The starting design was a nanobody (VHH) directed at a bacterial rubredoxin, a small iron-binding electron carrier.

Target sequence: MSSAYASASPAAVASEPARWRCPECGWSYDEAQGDRDEGFAPNTRLESFPDDWSCPDCGVRDKRDFERDPEAHTACISNE

Starting nanobody: EVQLVESGGGLVQAGGSLRLSCVASGISFDMYTGAWYRQPPGNERDWVATIRRIGLEYADSVKGRFTVSRDNAKNTLYLQMNSLEPEDTATYYCWDSDYEIWGQGTLVTVSS

Predicted complex (target, then binder):
């Protein structure tokens, strides 16, 4: 008989900004930075986008299709 | 200096309407991409609506009830809020994408 601990703290997980990537074209959205061309301030959540929103680069995928990016860019890409 | 000043907040009953204004100084609104955000008491600041040079976007929770518009001659961004619900209670902020600045906010309280 398992405890109910597994259902604790869904809000804490949802509060961390994430980086997302369009699986079709690779356009990425970093919640911590927002997107000034699209008019989204820093810390705007992808999940808050409207259900009819689609990737601004390709127009093919909606927010539910976006994949969480494990932040591979943190591997010092400023140098080769 | 570059400033955004919100106004038009207040106390209103559920089902009522308010129009918020955001007056800009030191910026050219004819190039403006701007947004409205709101922060309910004790919560994160949530996106509400964005107006670009071409196109508008609304959060699903306000779609059909809120309308964003712009008057470039007055350097003013508007948020018309209709059919207000108690869940709309928040401090409302405008944001400018070019200078990445916020206004000071205007409080909207919706009572039932």
């Amino acid at each position: 008989m398992s405890s109910a601990y597994a259902s604790a703290s869904p809000a804490a997980v949802a509060s961390e900004p994430a980086r997302w990537r369009c699986p079709e074209c690779g356009w990425s959205y970093d919640e911590a930075q927002g997107d000034r061309d699209e008019g989204f301030a820093p810390n705007t959540r992808l999940e808050s986008f409207p259900d009819d929103w689609s990737c601004p680069d390709c127009g093919v995928r909606d927010k539910r299709d976006f994949e969480r990016d494990p932040e591979a860019h943190t591997a010092c890409i400023s140098n080769e | 200096e570059v400033q955004l000043v919100e106004s038009g907040g207040g106390l209103v009953q559920a089902g009522g309407s308010l129009r918020l204004s955001c007056v800009a100084s030191g910026i050219s609104f004819d190039m403006y991409t701007g947004a409205w955000y709101r922060q309910p008491p004790g919560n994160e600041r949530d996106w509400v609506a964005t107006i670009r040079r071409i196109g508008l976007e609304y959060a699903d929770s306000v779609k059909g009830r809120f309308t964003v518009s712009r008057d470039n001659a007055k350097n003013t961004l508007y948020l018309q809020m209709n059919s207000l619900e108690p869940e709309d209670t928040a401090t409302y902020y405008c944001w400018d994408s070019d200078y990445e600045i916020w206004g000071q906010g205007t409080l909207v309280t919706v009572s039932s």

All structures and effects on binding described here were computed, and none has been tested by experiment. Residues are numbered sequentially along each chain, not by an antibody scheme.

The nanobody sat against a largely looped stretch of the target, relying heavily on its framework. Binder W95 in CDR3 lay across target G39, F40, A41 and P42, with framework Y37, W47 and W102 packed nearby. In CDR2, T50 and R52 hydrogen-bonded to the target backbone. Salt bridges joined binder D98 and E100 to target R36, binder E44 to target R45, and binder K63 to target D52. Two binder acids, E57 and D60, lay near like charges on target D52 and D51, respectively.

## Step 1: R52S

Predicted affinity decreased with R52S in CDR2, so the starting design remained the incumbent, the best design so far. The arginine had rested against target E38 and hydrogen-bonded to its backbone. Serine made no steady contact, probably because it was too short to span the gap.

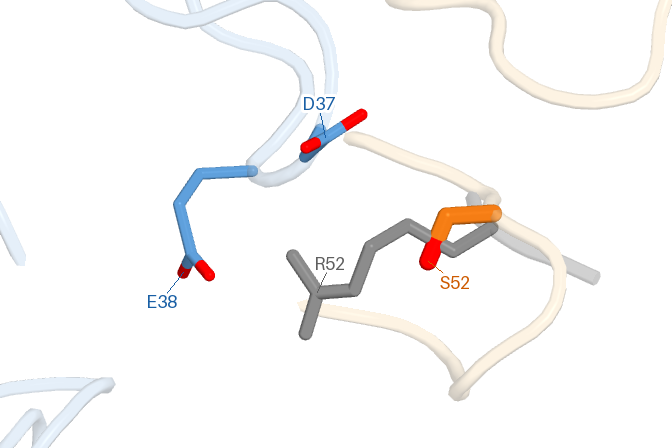
R52S beside target D37 and E38, with the old side chain in gray, the new one in orange and target residues in blue. Only one of the repeated predictions is pictured each time, with dashes for its possible hydrogen bonds; only those that persist from model to model count as bonds in the text.

## Step 2: D98K

The CDR3 charge reversal D98K was predicted to be neutral and was not kept. The salt bridge to target R36 gave way to a hydrogen bond from the lysine's backbone, while binder E100 gained packing against the same arginine. The ion pair at position 98 therefore seemed dispensable.

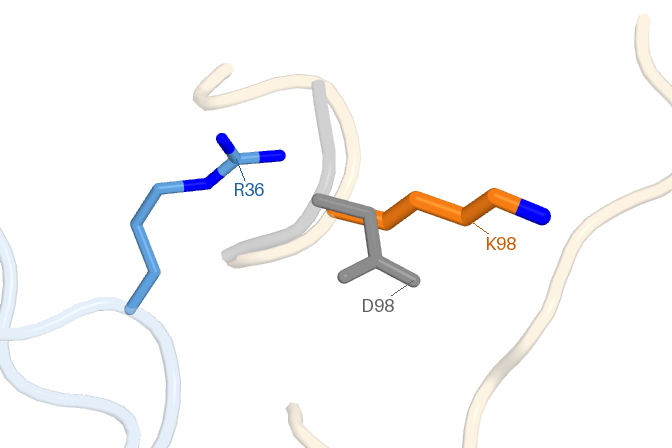
D98K near target R36, with the old binder superimposed on the new pose.

## Step 3: S28T

S28T in CDR1 scored above the starting design and became the incumbent. Threonine adds a methyl group to serine, but neither residue touched the target consistently, so the contacts did not explain the gain.

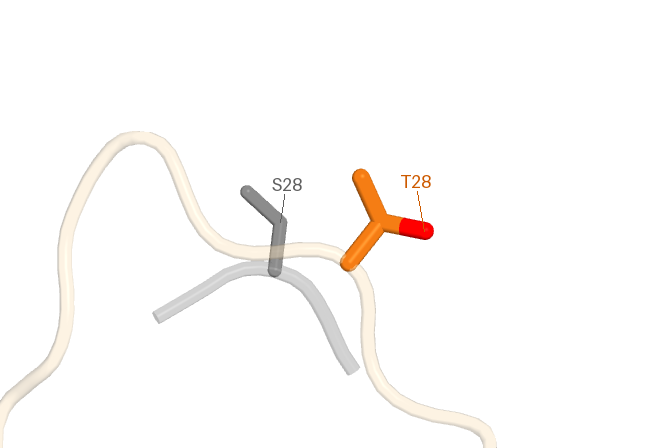
S28T, with no target residue near enough to be drawn.

## Step 4: D98Y

With D98Y in CDR3, the modelled interface deteriorated sharply, and the replacement was discarded. In the incumbent, D98 had hydrogen-bonded through its backbone to target R36. The tyrosine variant could not be placed reliably on the target, which left the structural cause uncertain.

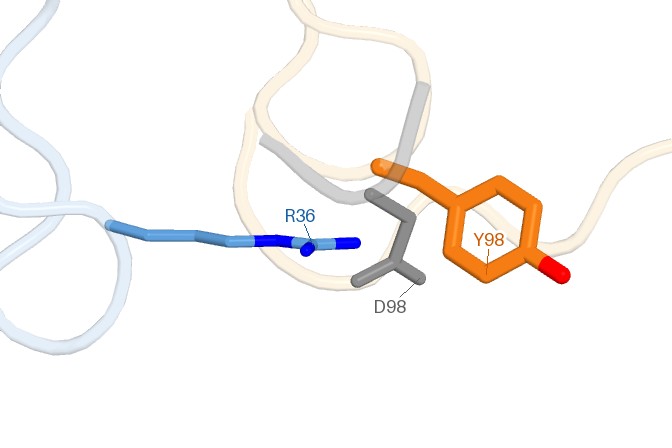
D98Y next to target R36.

## Step 5: T33V+E57L

T33V+E57L, in CDR1 and CDR2, was expected to enhance affinity, and both replacements were carried forward. Binder E57 had held a negative charge near target D52, whereas leucine packed against target F40 and W53. Position 33 only grazed the target before and after.

Exchanging a likely repulsion for hydrophobic contact with aromatic rings was the plausible source of the gain, although this step did not separate the two replacements. The pair came out ahead despite some losses, including the hydrogen bond from binder R52 to the backbone of target E38.

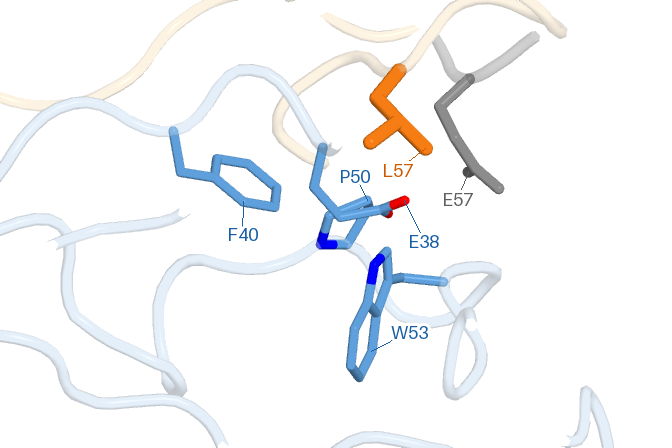
E57L among target E38, F40, P50 and W53.

## Step 6: L57S

L57S in CDR2 was predicted to be deleterious, and leucine stayed. Serine lost the packing against target F40 and W53, and the return of binder R52's hydrogen bond to target E38 did not compensate. Since serine is also uncharged, the result suggested that leucine contributed through its nonpolar surface, beyond simply removing an acid.

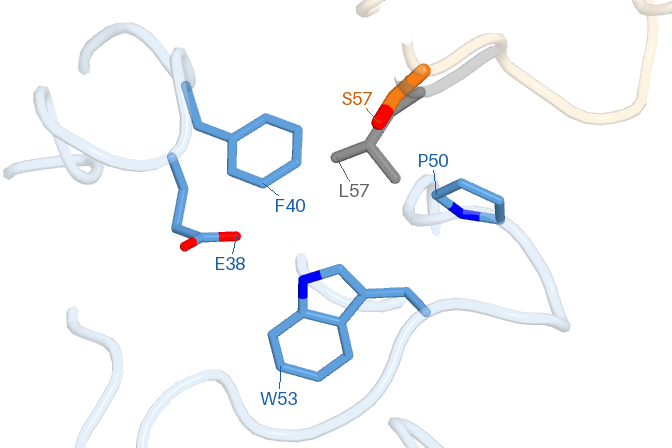
L57S facing target E38, F40, P50 and W53.

## Step 7: A35Q

Predicted affinity decreased steeply with A35Q in CDR1, which was rejected. The alanine had just brushed target G39, and the glutamine variant yielded no trustworthy binding arrangement. There may have been too little room for a long polar side chain so near the target backbone, but that reading remained tentative.

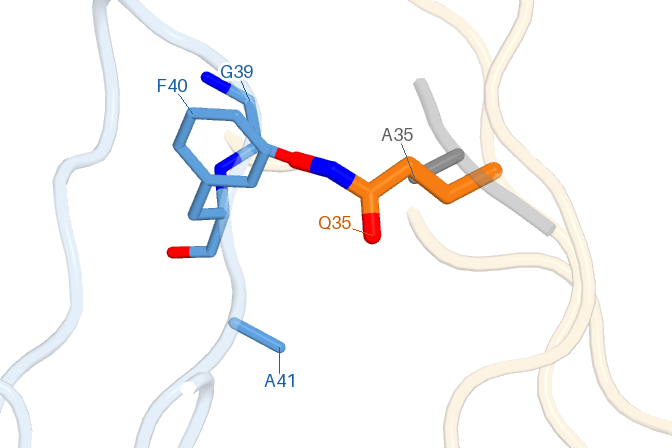
A35Q by target G39, F40 and A41.

## Step 8: Y58R+S97L

Y58R+S97L, in CDR2 and CDR3, scored below the incumbent and was dropped. Position 58 stayed in marginal contact with target P50. Leucine at 97 packed against target R36 and G39 but lacked the hydroxyl to keep serine's hydrogen bond to the R36 backbone.

Nearby, binder W95 lost its packing on target G39, and binder E100 lost its hold on R36, although binder D98 gained a salt bridge there. The larger side chain may have disturbed its neighbours, but a cost from Y58R could not be excluded.

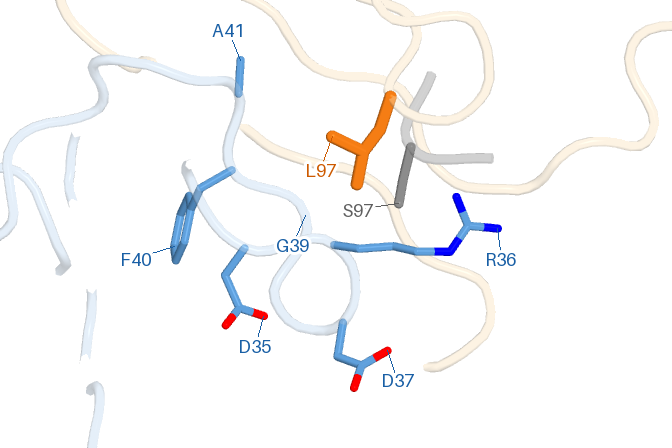
S97L surrounded by target D35, R36, D37, G39, F40 and A41.

## Step 9: L57Y

The CDR2 replacement L57Y was expected to reduce affinity and was not adopted. Tyrosine retained contact with target W53 but leaned on P50 instead of F40. Its long, flat ring apparently fitted the space by F40 less well than a compact, branched leucine.

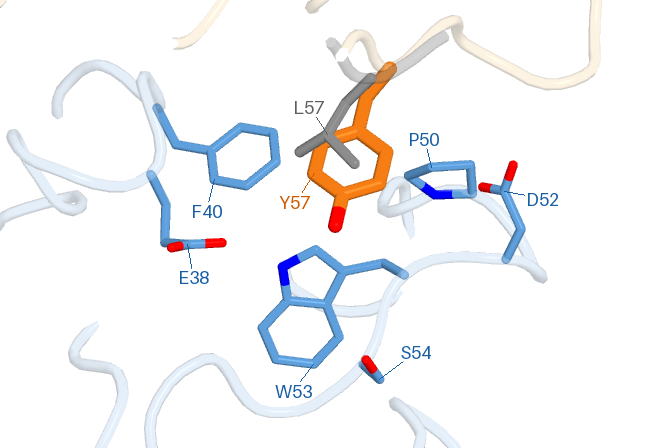
L57Y with target E38, F40, P50, D52, W53 and S54.

## Step 10: T28S+L57E

Restoring two starting residues with T28S+L57E decreased predicted affinity, so T28 and L57 were retained. Position 28 again had no steady contact. Glutamate at 57 gave up target F40 and W53 and returned a negative charge to the vicinity of target D52. This agreed with a preference for leucine, though the reversion at 28 may also have contributed, given step 3.

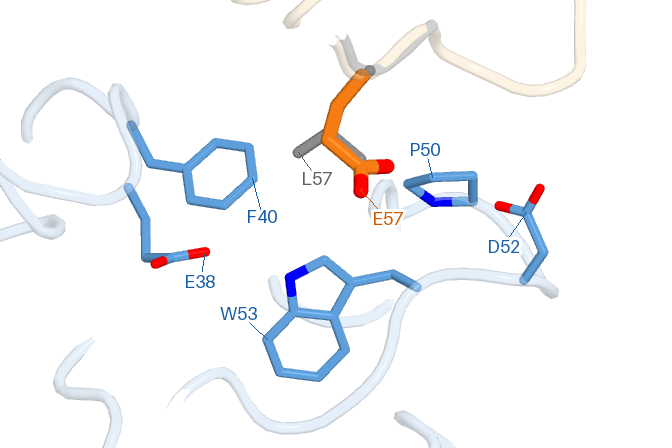
L57E near target E38, F40, P50, D52 and W53.

## Step 11: Y58N+S97D

The modelled interface deteriorated with Y58N+S97D, and the incumbent stood. Asparagine at 58, like tyrosine, only skimmed target P50. Aspartate at 97 still packed against target R36, but a hydrogen bond from its own backbone replaced serine's bond to the target backbone. Binder D98 gained a salt bridge to R36. The cost could have come from the altered bonding, the crowding of acids in CDR3 or the loss of the ring at 58.

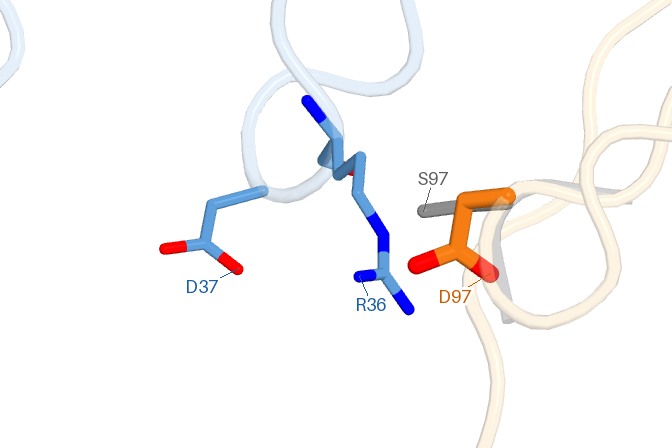
S97D alongside target R36 and D37.

## Step 12: V33I+L57F

V33I+L57F, in CDR1 and CDR2, was predicted to be deleterious and was set aside. Isoleucine at 33 reached far enough to pack against target D37. Phenylalanine at 57 behaved as tyrosine had, contacting target P50 and W53 while losing F40. The parallel hinted that a ring was the wrong shape there, with or without a hydroxyl, although the effect of V33I was not isolated.

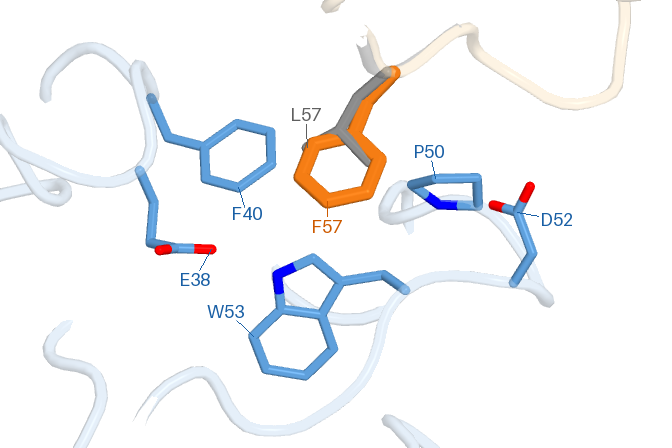
L57F amid target E38, F40, P50, D52 and W53.

## Step 13: L57H

L57H scored far below the incumbent and was rejected. Histidine lost the packing on both target F40 and W53, and made only a glancing contact with target E38. Its polar ring was probably a poor partner for this hydrophobic patch, though the contacts did not show why the penalty exceeded serine's.

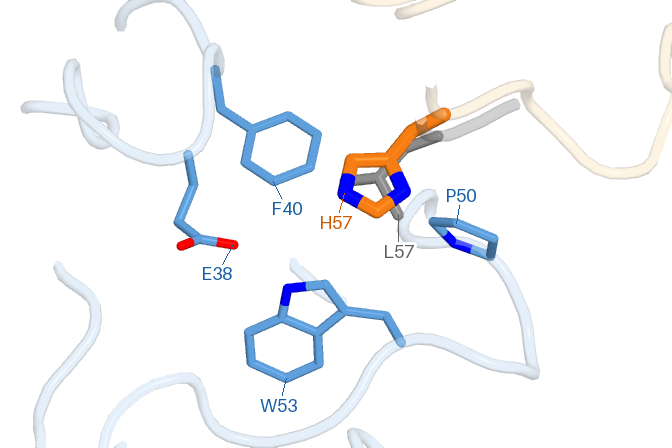
L57H opposite target E38, F40, P50 and W53.

## Step 14: I54L+E100Y

Predicted affinity increased with I54L+E100Y, and this variant became the incumbent. In CDR2, leucine at 54 packed against target P56, where isoleucine had made no steady contact. In CDR3, tyrosine at 100 gave up glutamate's salt bridge to target R36 but still packed against that residue, hydrogen-bonded to its backbone and also reached target P42.

Binder D98 now formed a salt bridge to R36, so the arginine kept a charged partner while the contact surface widened. Either replacement, or both, could have accounted for the gain.

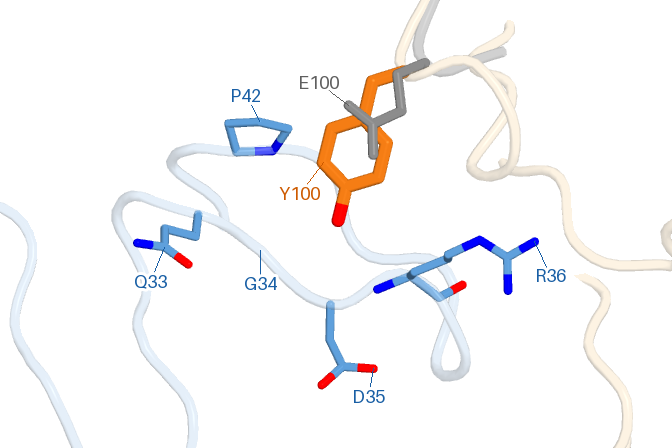
E100Y with target Q33, G34, D35, R36 and P42.

## Step 15: L56I+D98Y

L56I+D98Y left predicted affinity about the same and was not carried forward. Position 56 in CDR2 had no steady contact with either side chain. Tyrosine at 98 lost the salt bridge and merely brushed target R36, while binder Y100 moved its hydrogen bond from the backbone of target R36 to that of Q33. The contrast with step 4 suggested that tolerance of D98Y depended on the surrounding binder sequence.

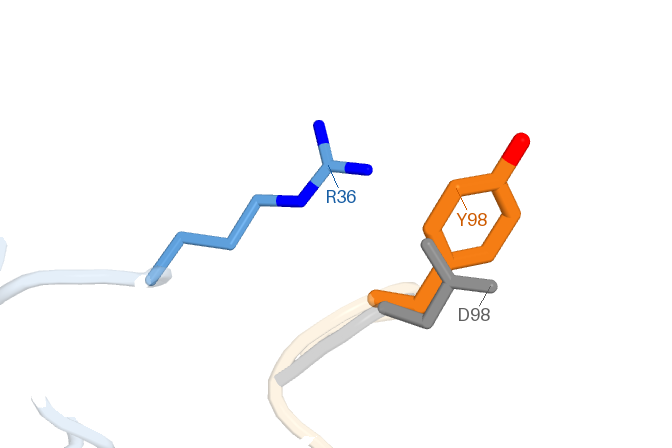
D98Y in the vicinity of target R36.

## Step 16: R52K+S97E

R52K+S97E, in CDR2 and CDR3, was expected to reduce affinity greatly, and neither replacement was kept. Lysine at 52 preserved the packing and salt bridge that arginine made with target E38 in the incumbent. Glutamate at 97 formed a salt bridge to target R36, but the hydrogen bonds from binder S97 and Y100 to the R36 backbone both disappeared. Those bonds may have been worth more than another ion pair, though the lysine could have shared the blame.

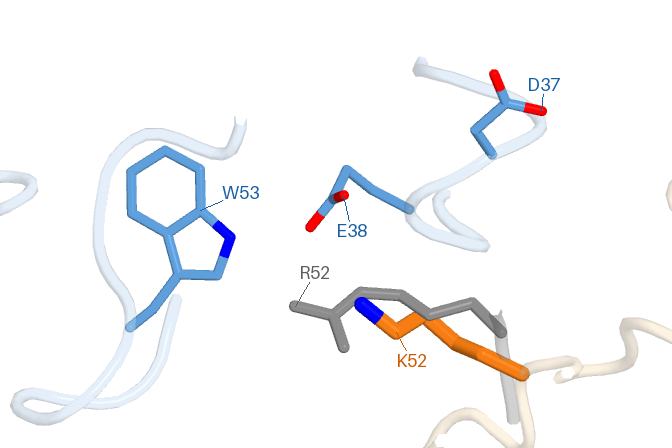
R52K close to target D37, E38 and W53.

## Step 17: W95N

The modelled interface deteriorated severely with W95N in CDR3, so tryptophan stayed. Its broad ring had covered target G39 through P42, whereas asparagine held no steady contact. Hydrogen bonds from binder Y37 to target T44 and from binder T50 to the target G39 backbone were also lost. New contacts from binder V33, A35 and Y37 did not make up the difference, suggesting that W95 both supplied packing and held the target loop in register.

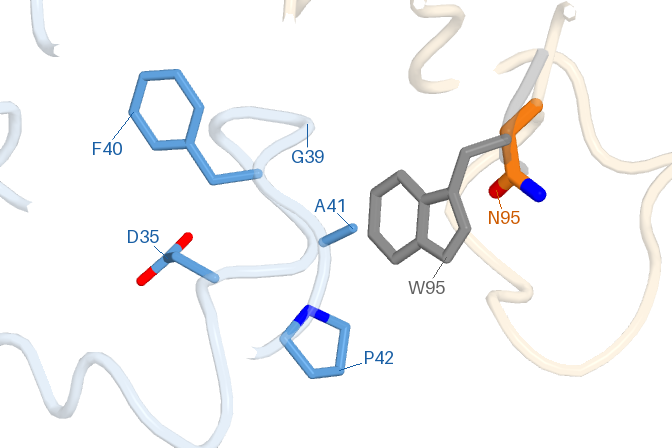
W95N against target D35, G39, F40, A41 and P42.

## Step 18: Y58G+Y100A

Removing two tyrosines with Y58G+Y100A was predicted to be deleterious, and both were retained. Alanine at 100 lost the hydrogen bond to the target R36 backbone and the packing on R36 and P42, consistent with a useful role for Y100. Position 58 remained at the fringe of target P50, but glycine might also have loosened CDR2.

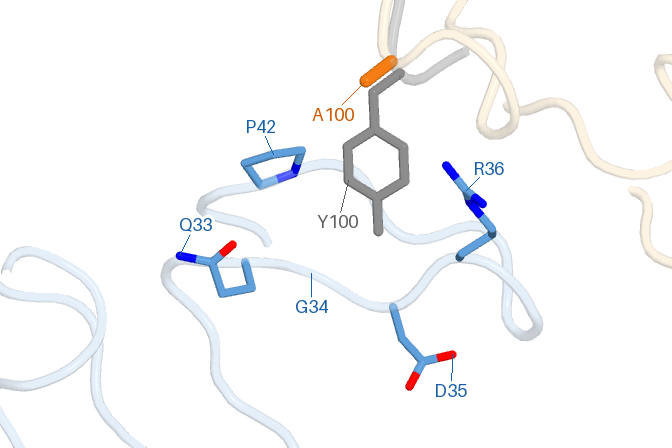
Y100A beside target Q33, G34, D35, R36 and P42.

## Step 19: R52N+S97E

R52N+S97E scored far below the incumbent and was discarded. Asparagine at 52 hydrogen-bonded to the backbone of target E38 but lost arginine's packing and salt bridge. Glutamate at 97 packed and paired with target R36, yet positions 97 and 100 again lost their bonds to its backbone. The resemblance to step 16 cast suspicion on S97E, although it was never tried alone.

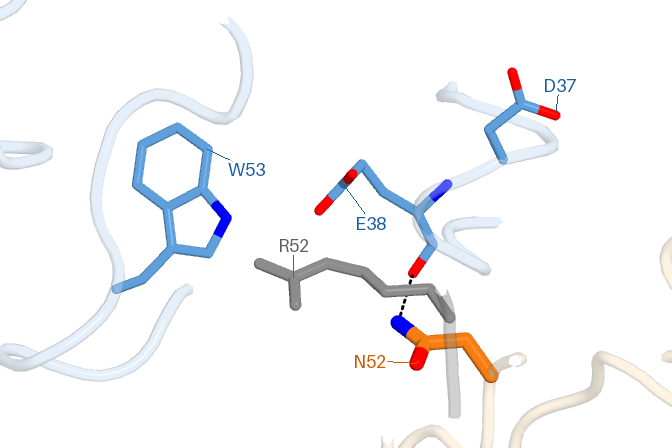
R52N near target D37, E38 and W53.

## The resulting design

The best design overall was the incumbent from step 14, carrying S28T+T33V+I54L+E57L+E100Y. It scored far above the starting design, and its interface was predicted with confidence.

Final nanobody: EVQLVESGGGLVQAGGSLRLSCVASGITFDMYVGAWYRQPPGNERDWVATIRRLGLLYADSVKGRFTVSRDNAKNTLYLQMNSLEPEDTATYYCWDSDYYIWGQGTLVTVSS

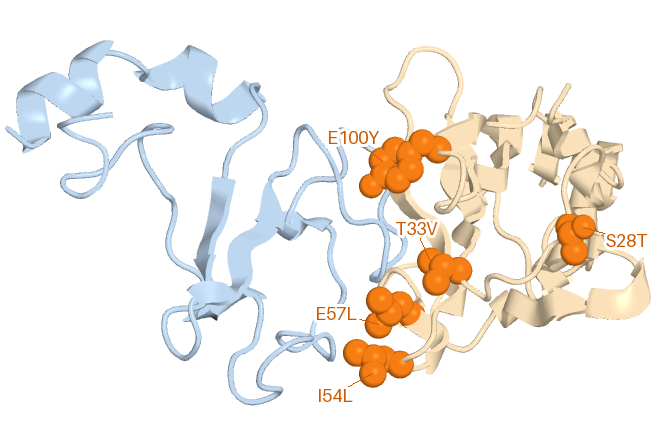
The whole final complex, with the target in pale blue, the binder in pale orange and side chains that differ from the start as orange spheres.

## What the target wants

The predictions favored a hydrophobic centre over target G39 to P42, built on binder W95 and flanked by framework Y37, W47 and W102, which were never varied. At binder position 57 they favored leucine, which reached both target F40 and W53, and at 52 a long, positive arginine against target E38. Around target R36, the preferred arrangement had a small S97 and an aromatic Y100 bonding to the target backbone, while the salt bridge from binder D98 appeared optional. Binder T28 helped for no evident reason, and V33 and L54 arrived only in pairs, so their separate worth was unknown.

The predictions disfavored trading W95 for a small polar residue, enlarging A35 to glutamine, shortening R52, and placing polar, acidic or aromatic side chains at 57. Every variant that replaced S97 or Y58 also scored lower, though always alongside another replacement. Overall, the models favored well-fitted packing and hydrogen bonds to the target backbone over additional acids around target R36.